Reshaping a helical minibinder against a bacterial GxxExxY protein

The starting design was a 93-residue helical minibinder that rested its second and third helices against the target, a bacterial GxxExxY protein.

Target sequence: MAQLIHKKLSYIVRGVMIDVYNQLGPQFPEKIYQKAITYGLRKHNITCTPEKQFNLTYRSTSVGKYYVDHWLEKGKIILEIKVAPKIMPIHQAQTISYLKLTDADLAIIANFGAKSFEDKRLPNFIRDKTANFQWQPLGYWLIFMENS

Starting binder: MTYDEFSSNLKKDYDKVLNEFKEKIKKLKTKKEGMKLFNESAEELKKLADEQEEKFMKSPEYEKNAEKVELYKAKLNYMFLIKALKLVFRIKK

Computed backbone of the complex, before any changes:
């Protein structure tokens, strides 16, 4: 039977993000929320690597770099921080590409730019064998595409 | 309503939204147009999925199946995003 992945960890992470939103409010640059979240996660003893680097490769050669906003607990969760009016479907699609690149178990998109805190949970379904999909070229396109 | 009925109904909604997307995108000339249609179709699927869940929530079977509902909604959303964006990616402009 399928079950929610990392429920306890994600509950604590969400609590930190909600507190950051309540204390700072919307309309700050993304970097401000990134720093506040790093501080809050570490106060809860959650291992956090901000801006964790991952390589984009072609035939085993690095051709670019992607930086995840927060890489938690050795890849159990990645966080993607947004300051936008709304979490859009394209944000979710880009985050799916990040899950493939990082091999993380779960992604959370957190939006600090709306009238209330908003987040979206995206489990890494690419590992599910029912998801037979050629990802590599589309994934790179999504990673480098501007927000829509 | 049972979980099997919920999942079957949502799968029908998914197939309809994806098929309509495939037909409409054939008429588009630019990736910008394709992205607009993509966003609209993804939000339609979300609306339909939420409506199916609301119907299932009236059933005594919902609470013991709530995790499966969340996961299935997320899985179909995931599959739609991938398949639809593959088509947008192929628009030449």
């Amino acid at each position: 039977m399928a079950q929610l992945i990392h429920k306890k960890l994600s509950y604590i992470v969400r609590g930190v993000m909600i507190d950051v939103y309540n204390q700072l409010g919307p309309q700050f640059p993304e970097k401000i929320y990134q720093k506040a979240i790093t501080y809050g996660l570490r106060k809860h003893n959650i291992t956090c690597t901000p801006e964790k680097q991952f390589n984009l490769t072609y035939r085993s050669t690095s051709v670019g770099k992607y930086y995840v906003d927060h890489w938690l607990e050795k890849g159990k969760i990645i966080l993607e921080i947004k300051v936008a009016p709304k979490i859009m479907p394209i944000h979710q699609a880009q985050t799916i590409s990040y899950l493939k690149l990082t091999d993380a178990d779960l992604a959370i998109i957190a939006n600090f730019g709306a009238k209330s805190f908003e987040d979206k949970r995206l489990p890494n379904f690419i590992r599910d064998k029912t998801a037979n999909f050629q990802w590599q070229p589309l994934g790179y396109w999504l990673i480098f595409m501007e927000n829509s | 309503m049972t979980y099997d009925e919920f999942s079957s109904n949502l799968k029908k909604d998914y197939d309809k939204v994806l098929n309509e997307f495939k037909e409409k995108i054939k008429k588009l000339k630019t990736k910008k147009e394709g992205m607009k249609l993509f966003n609209e179709s993804a939000e339609e699927l979300k609306k339909l999925a939420d409506e199916q869940e609301e119907k299932f929530m009236k059933s005594p079977e919902y609470e013991k199946n709530a995790e499966k509902v969340e996961l299935y909604k997320a899985k179909l959303n995931y599959m739609f995003l991938i398949k639809a964006l593959k088509l947008v990616f192929r628009i030449k402009k």

Every structure and every effect on binding described here is a computational call, based on a predicted complex and not on a measurement.

The binder's helix 2 gathered M35, F38, N39 and A42 around target M88, P89 and I90, while its E43 formed a salt bridge with target K86. Helix 3 covered a longer stretch. It began with E67, E70 and L71 against the target's N-terminal loop, continued with A74, K75 and Y78 around target F125, and brought L81 and I82 to target I96. Binder N77 hydrogen-bonded to target Q92. Each variant was made from the current lead, initially this design, and compared with it.

The first variant, A74G, ranked about the same as the start. The alanine's methyl group in helix 3 had rested on target F125, and glycine hardly reached that ring. Elsewhere, binder L85 picked up target L138. The methyl contact seemed to count for little, and alanine stayed.

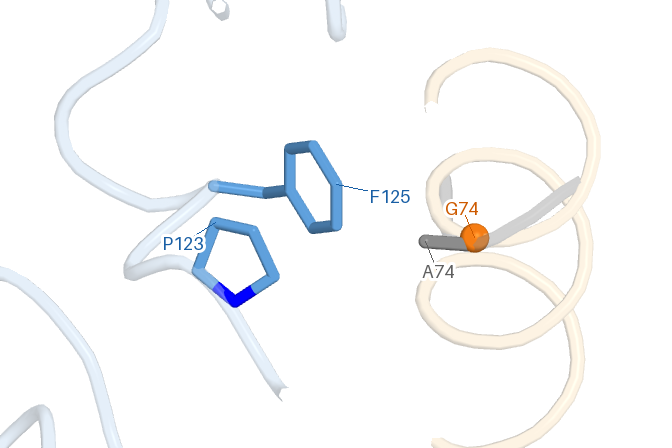
A74G beside target P123 and F125, with the old side chain in gray, the new one in orange and target residues in blue. Dashes in these pictures mark polar contacts in a single prediction; the description keeps to bonds found in a majority of the models.

With E67W, computed binding went down. The glutamate, early in helix 3, had lain against target L4, whereas the tryptophan met Q3 instead. A large aromatic ring offers more surface to bury, but here it only exchanged one neighbor for another. It also removed a negative charge near target K7, which may have contributed.

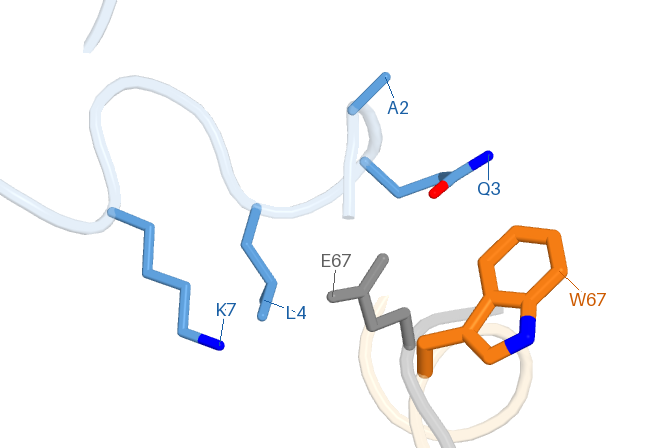
E67W with target A2, Q3, L4 and K7.

F38Y ranked worse than the lead. The phenylalanine in helix 2 had touched both P89 and I90 of the target; tyrosine kept only P89, and the binder shifted. Binder M35, N39 and A42 lost their contacts with target I90, M88 and P89, respectively, while E67 and E70 picked up target I5. The added hydroxyl probably fitted poorly against this nonpolar patch, loosening the hold of helix 2.

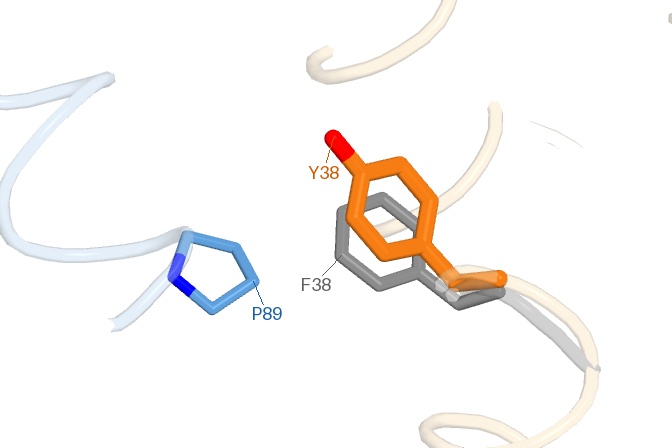
F38Y near target P89, with the old binder laid onto the new pose.

Near the end of helix 3, F89I left computed binding essentially unchanged. Phenylalanine had reached target L138 and W141, and the smaller isoleucine retained only W141. Binder L85 took up L138 and Y78 added target L122 and P123, although K75 lost target F125. These exchanges may have evened out, and the replacement was not kept.

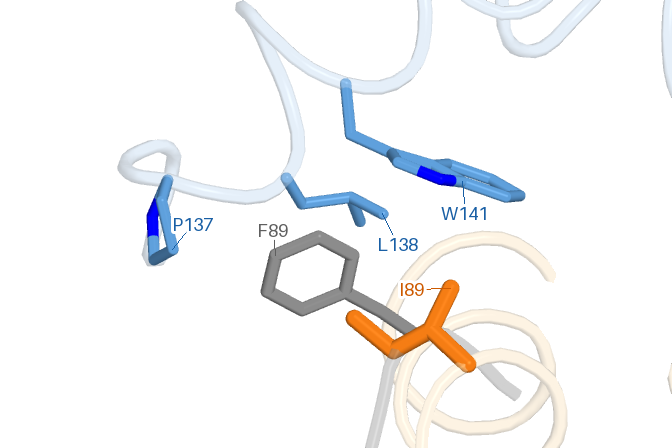
F89I with target P137, L138 and W141.

K68L made no real difference to the ranking. The lysine in helix 3 had only grazed target M1, while leucine settled against A2. A small nonpolar contact at the tip of the target's chain, which is likely to be mobile, apparently offered little.

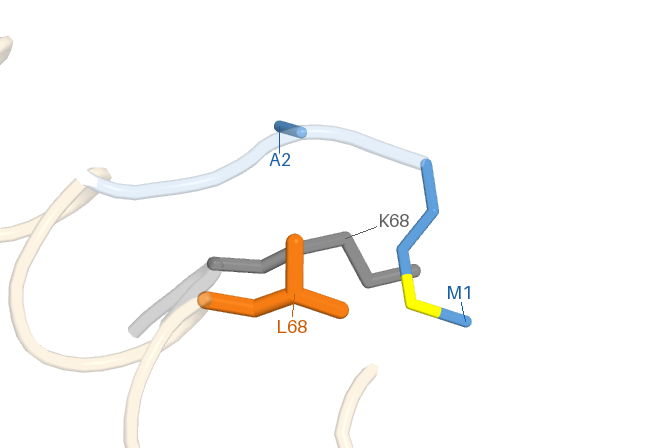
K68L next to target M1 and A2.

The V17L variant also ranked level with the lead. This position lay in helix 1, and neither valine nor leucine made any lasting contact with the target. Exchanging similar hydrophobic residues away from the interface gave it nothing new, and the starting design remained the lead.

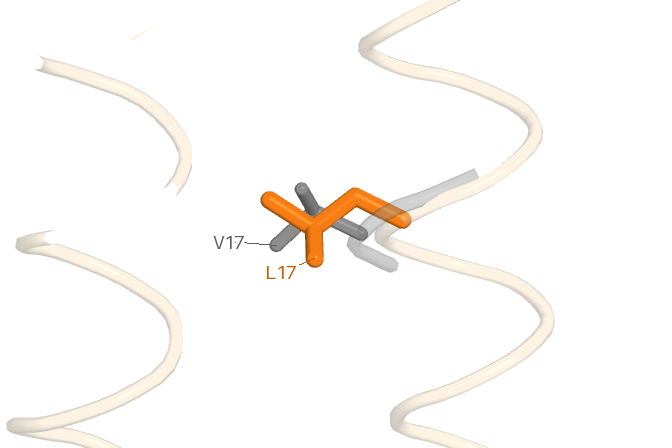
V17L, with no target residue close enough to be drawn.

Computed binding went up with K46E. The lysine in helix 2 had found no stable partner on the target, but glutamate formed a salt bridge with target K120. Reversing the charge plausibly turned an unfavorable pairing of two lysines into an attraction. Binder L85 also gained target L138, though that contact had appeared with A74G and F89I without lifting the ranking. The K46E variant became the current lead.

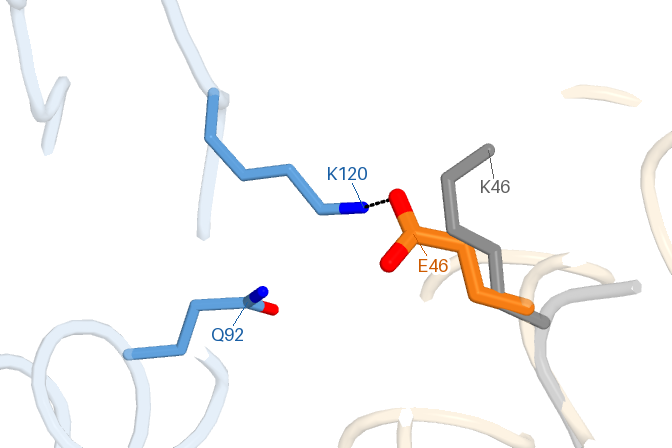
K46E with target Q92 and K120.

At the same position, E46Q ranked worse than this new lead. Glutamine still reached target K120, but through a hydrogen bond in place of the salt bridge, and binder A74 gained target P123. Glutamine is nearly the same size and shape as glutamate, so the comparison suggested that the negative charge itself mattered. E46 stayed.

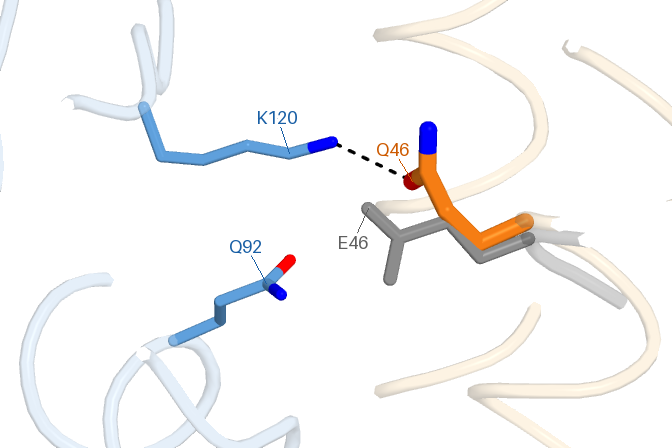
E46Q with target Q92 and K120.

F89Y neither raised nor lowered computed binding appreciably. In the current lead, the phenylalanine touched target P137, L138 and W141; tyrosine kept W141 and traded the others for M145. With isoleucine and tyrosine both tolerated, this end of helix 3 looked undemanding about which large side chain it carried. Phenylalanine was retained.

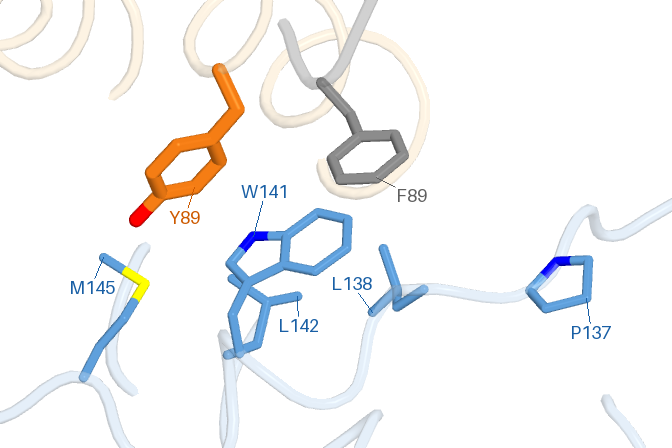
F89Y among target P137, L138, W141, L142 and M145.

The A42V replacement sent computed binding down. Both alanine and valine touched target P89 from helix 2, but with valine the neighboring binder E43 lost its contact with that proline, and binder L71 lost target Q3. A new hydrogen bond from binder E46 to target Q92 did not make up the difference. The branched side chain may have been too bulky for so close an approach, and valine is also less at home in a helix than alanine.

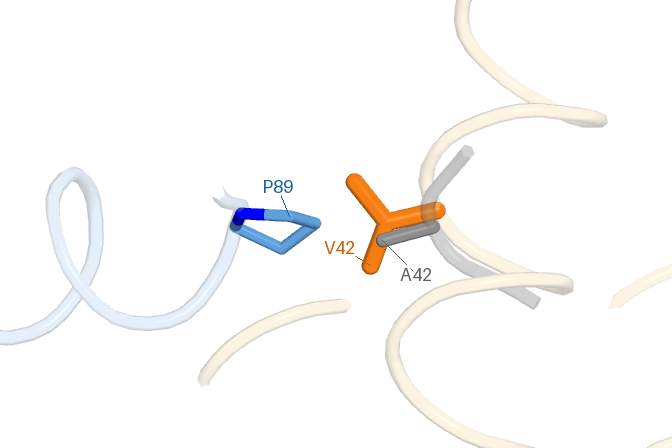
A42V against target P89.

K31Y ranked about even with the lead. At the start of helix 2, lysine and tyrosine each leaned on target W141, so pairing one aromatic ring with another brought no evident advantage. Farther away, binder A74 gained target P123 and binder K75 formed a salt bridge with target D128. The replacement was not carried forward.

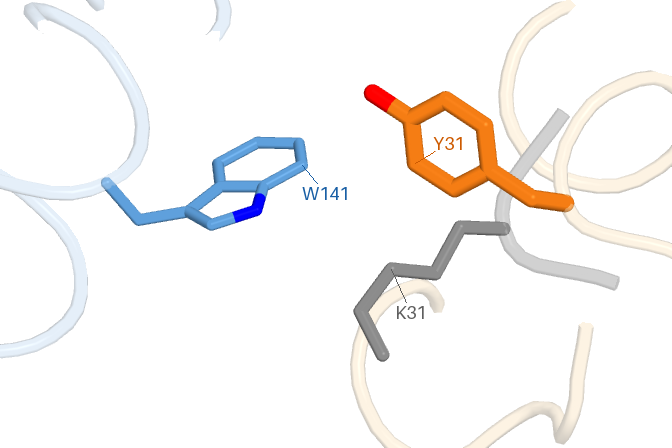
K31Y beside target W141.

For K75A, the ranking was worse. Alanine still touched target F125 from the middle of helix 3, as lysine had, but the binder moved. Its E67 lost a salt bridge with target K7 and its L71 came away from target Q3 and L4, while A74 gained target P123. The long lysine side chain may have helped set the lie of the helix, and with it the contacts at the target's N-terminus. The K46E design remained the lead.

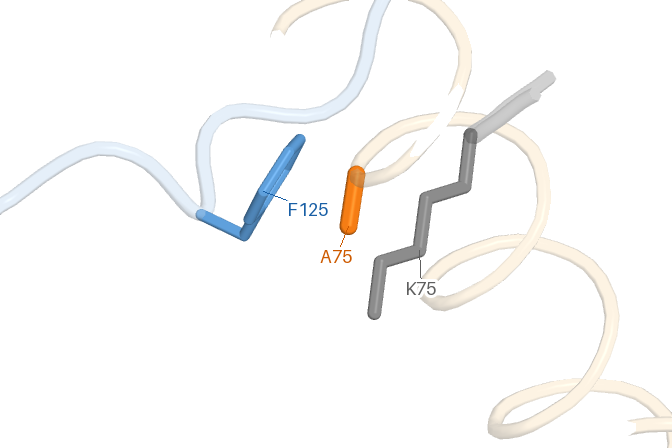
K75A next to target F125.

Y78Q ranked better than the lead. The tyrosine in helix 3 had lain against target I96 and F125. Glutamine kept both, added F133 and made a hydrogen bond to the backbone of target P123. Its slimmer, flexible chain seemed able to fit among the nonpolar residues while placing its amide at a backbone partner. The salt bridge from binder K75 to target D128 appeared too, but it had also accompanied K31Y with no gain, making the local fit the likelier explanation. Y78Q joined K46E in the current lead.

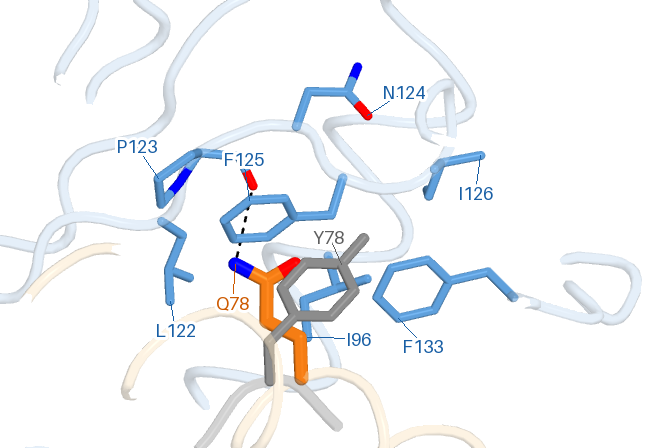
Y78Q with target I96, L122, P123, N124, F125, I126 and F133.

Computed binding held steady with I82M. Isoleucine, one turn further along helix 3, had contacted target I96, F133 and W135. Methionine kept I96 and F133 but exchanged W135 for A93 and W141. Binder L85 and K86 gained target F144 and Q134, respectively, while binder E67 lay less closely against target K7. Either hydrophobic side chain appeared to serve this site, and isoleucine stayed.

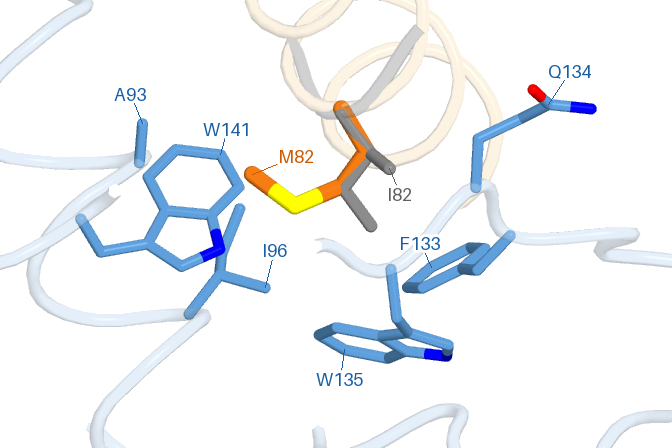
I82M among target A93, I96, F133, Q134, W135 and W141.

N39E produced a variant that ranked alongside the lead. Asparagine in helix 2 had touched target M88, whereas glutamate lay against P89 and I90 and formed no salt bridge. Binder K31 and F89 gained target W141 and P137, respectively, and binder L81 lost target P89. An added negative charge seemed to offer little without a positive partner, and the replacement was dropped.

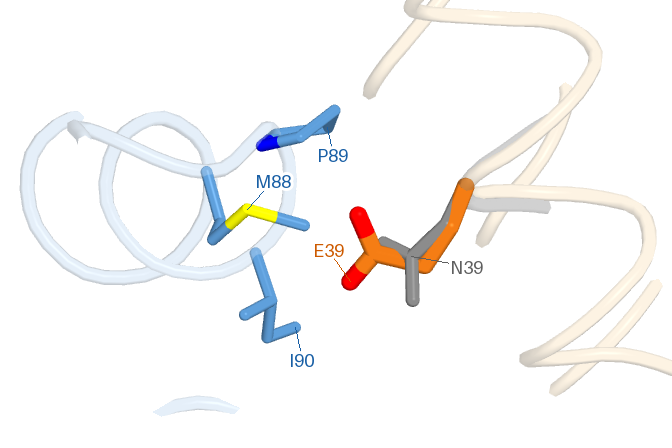
N39E with target M88, P89 and I90.

The best design overall was K46E/Y78Q. It ranked far better than the start, and its interface was predicted with confidence.

Final binder: MTYDEFSSNLKKDYDKVLNEFKEKIKKLKTKKEGMKLFNESAEELEKLADEQEEKFMKSPEYEKNAEKVELYKAKLNQMFLIKALKLVFRIKK

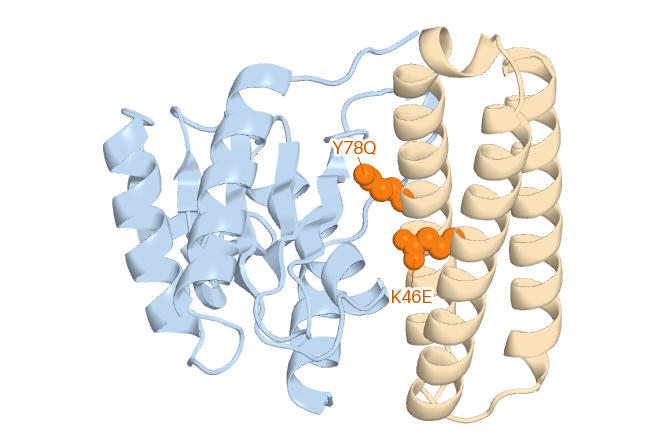
The whole final complex, with the target in pale blue, the binder in pale orange and the side chains that differ from the start as orange spheres.

On helix 2, the predictions favored a close, nonpolar fit around target P89 and I90, supplied by binder M35, F38 and A42, with phenylalanine preferred to tyrosine at 38 and alanine to valine at 42. They also favored a negative charge at binder position 46, facing target K120, over either lysine or glutamine. Binder E43 held a neighboring salt bridge to target K86, though it was never varied.

On helix 3, they favored glutamine at 78, where it could lie against target I96, F125 and F133 and still hydrogen-bond to the P123 backbone. Hydrophobic binder residues L81 and I82 covered target I96, with methionine tolerated at 82. Binder K75 and E67, which in the final model paired with target D128 and K7, were best left in place. The replacements tried at binder positions 17, 31, 39, 68, 74 and 89 changed little. The moves to avoid, by these predictions, were crowding target P89, giving up the negative charge at 46, shortening the lysine at 75 and putting a bulky ring at 67.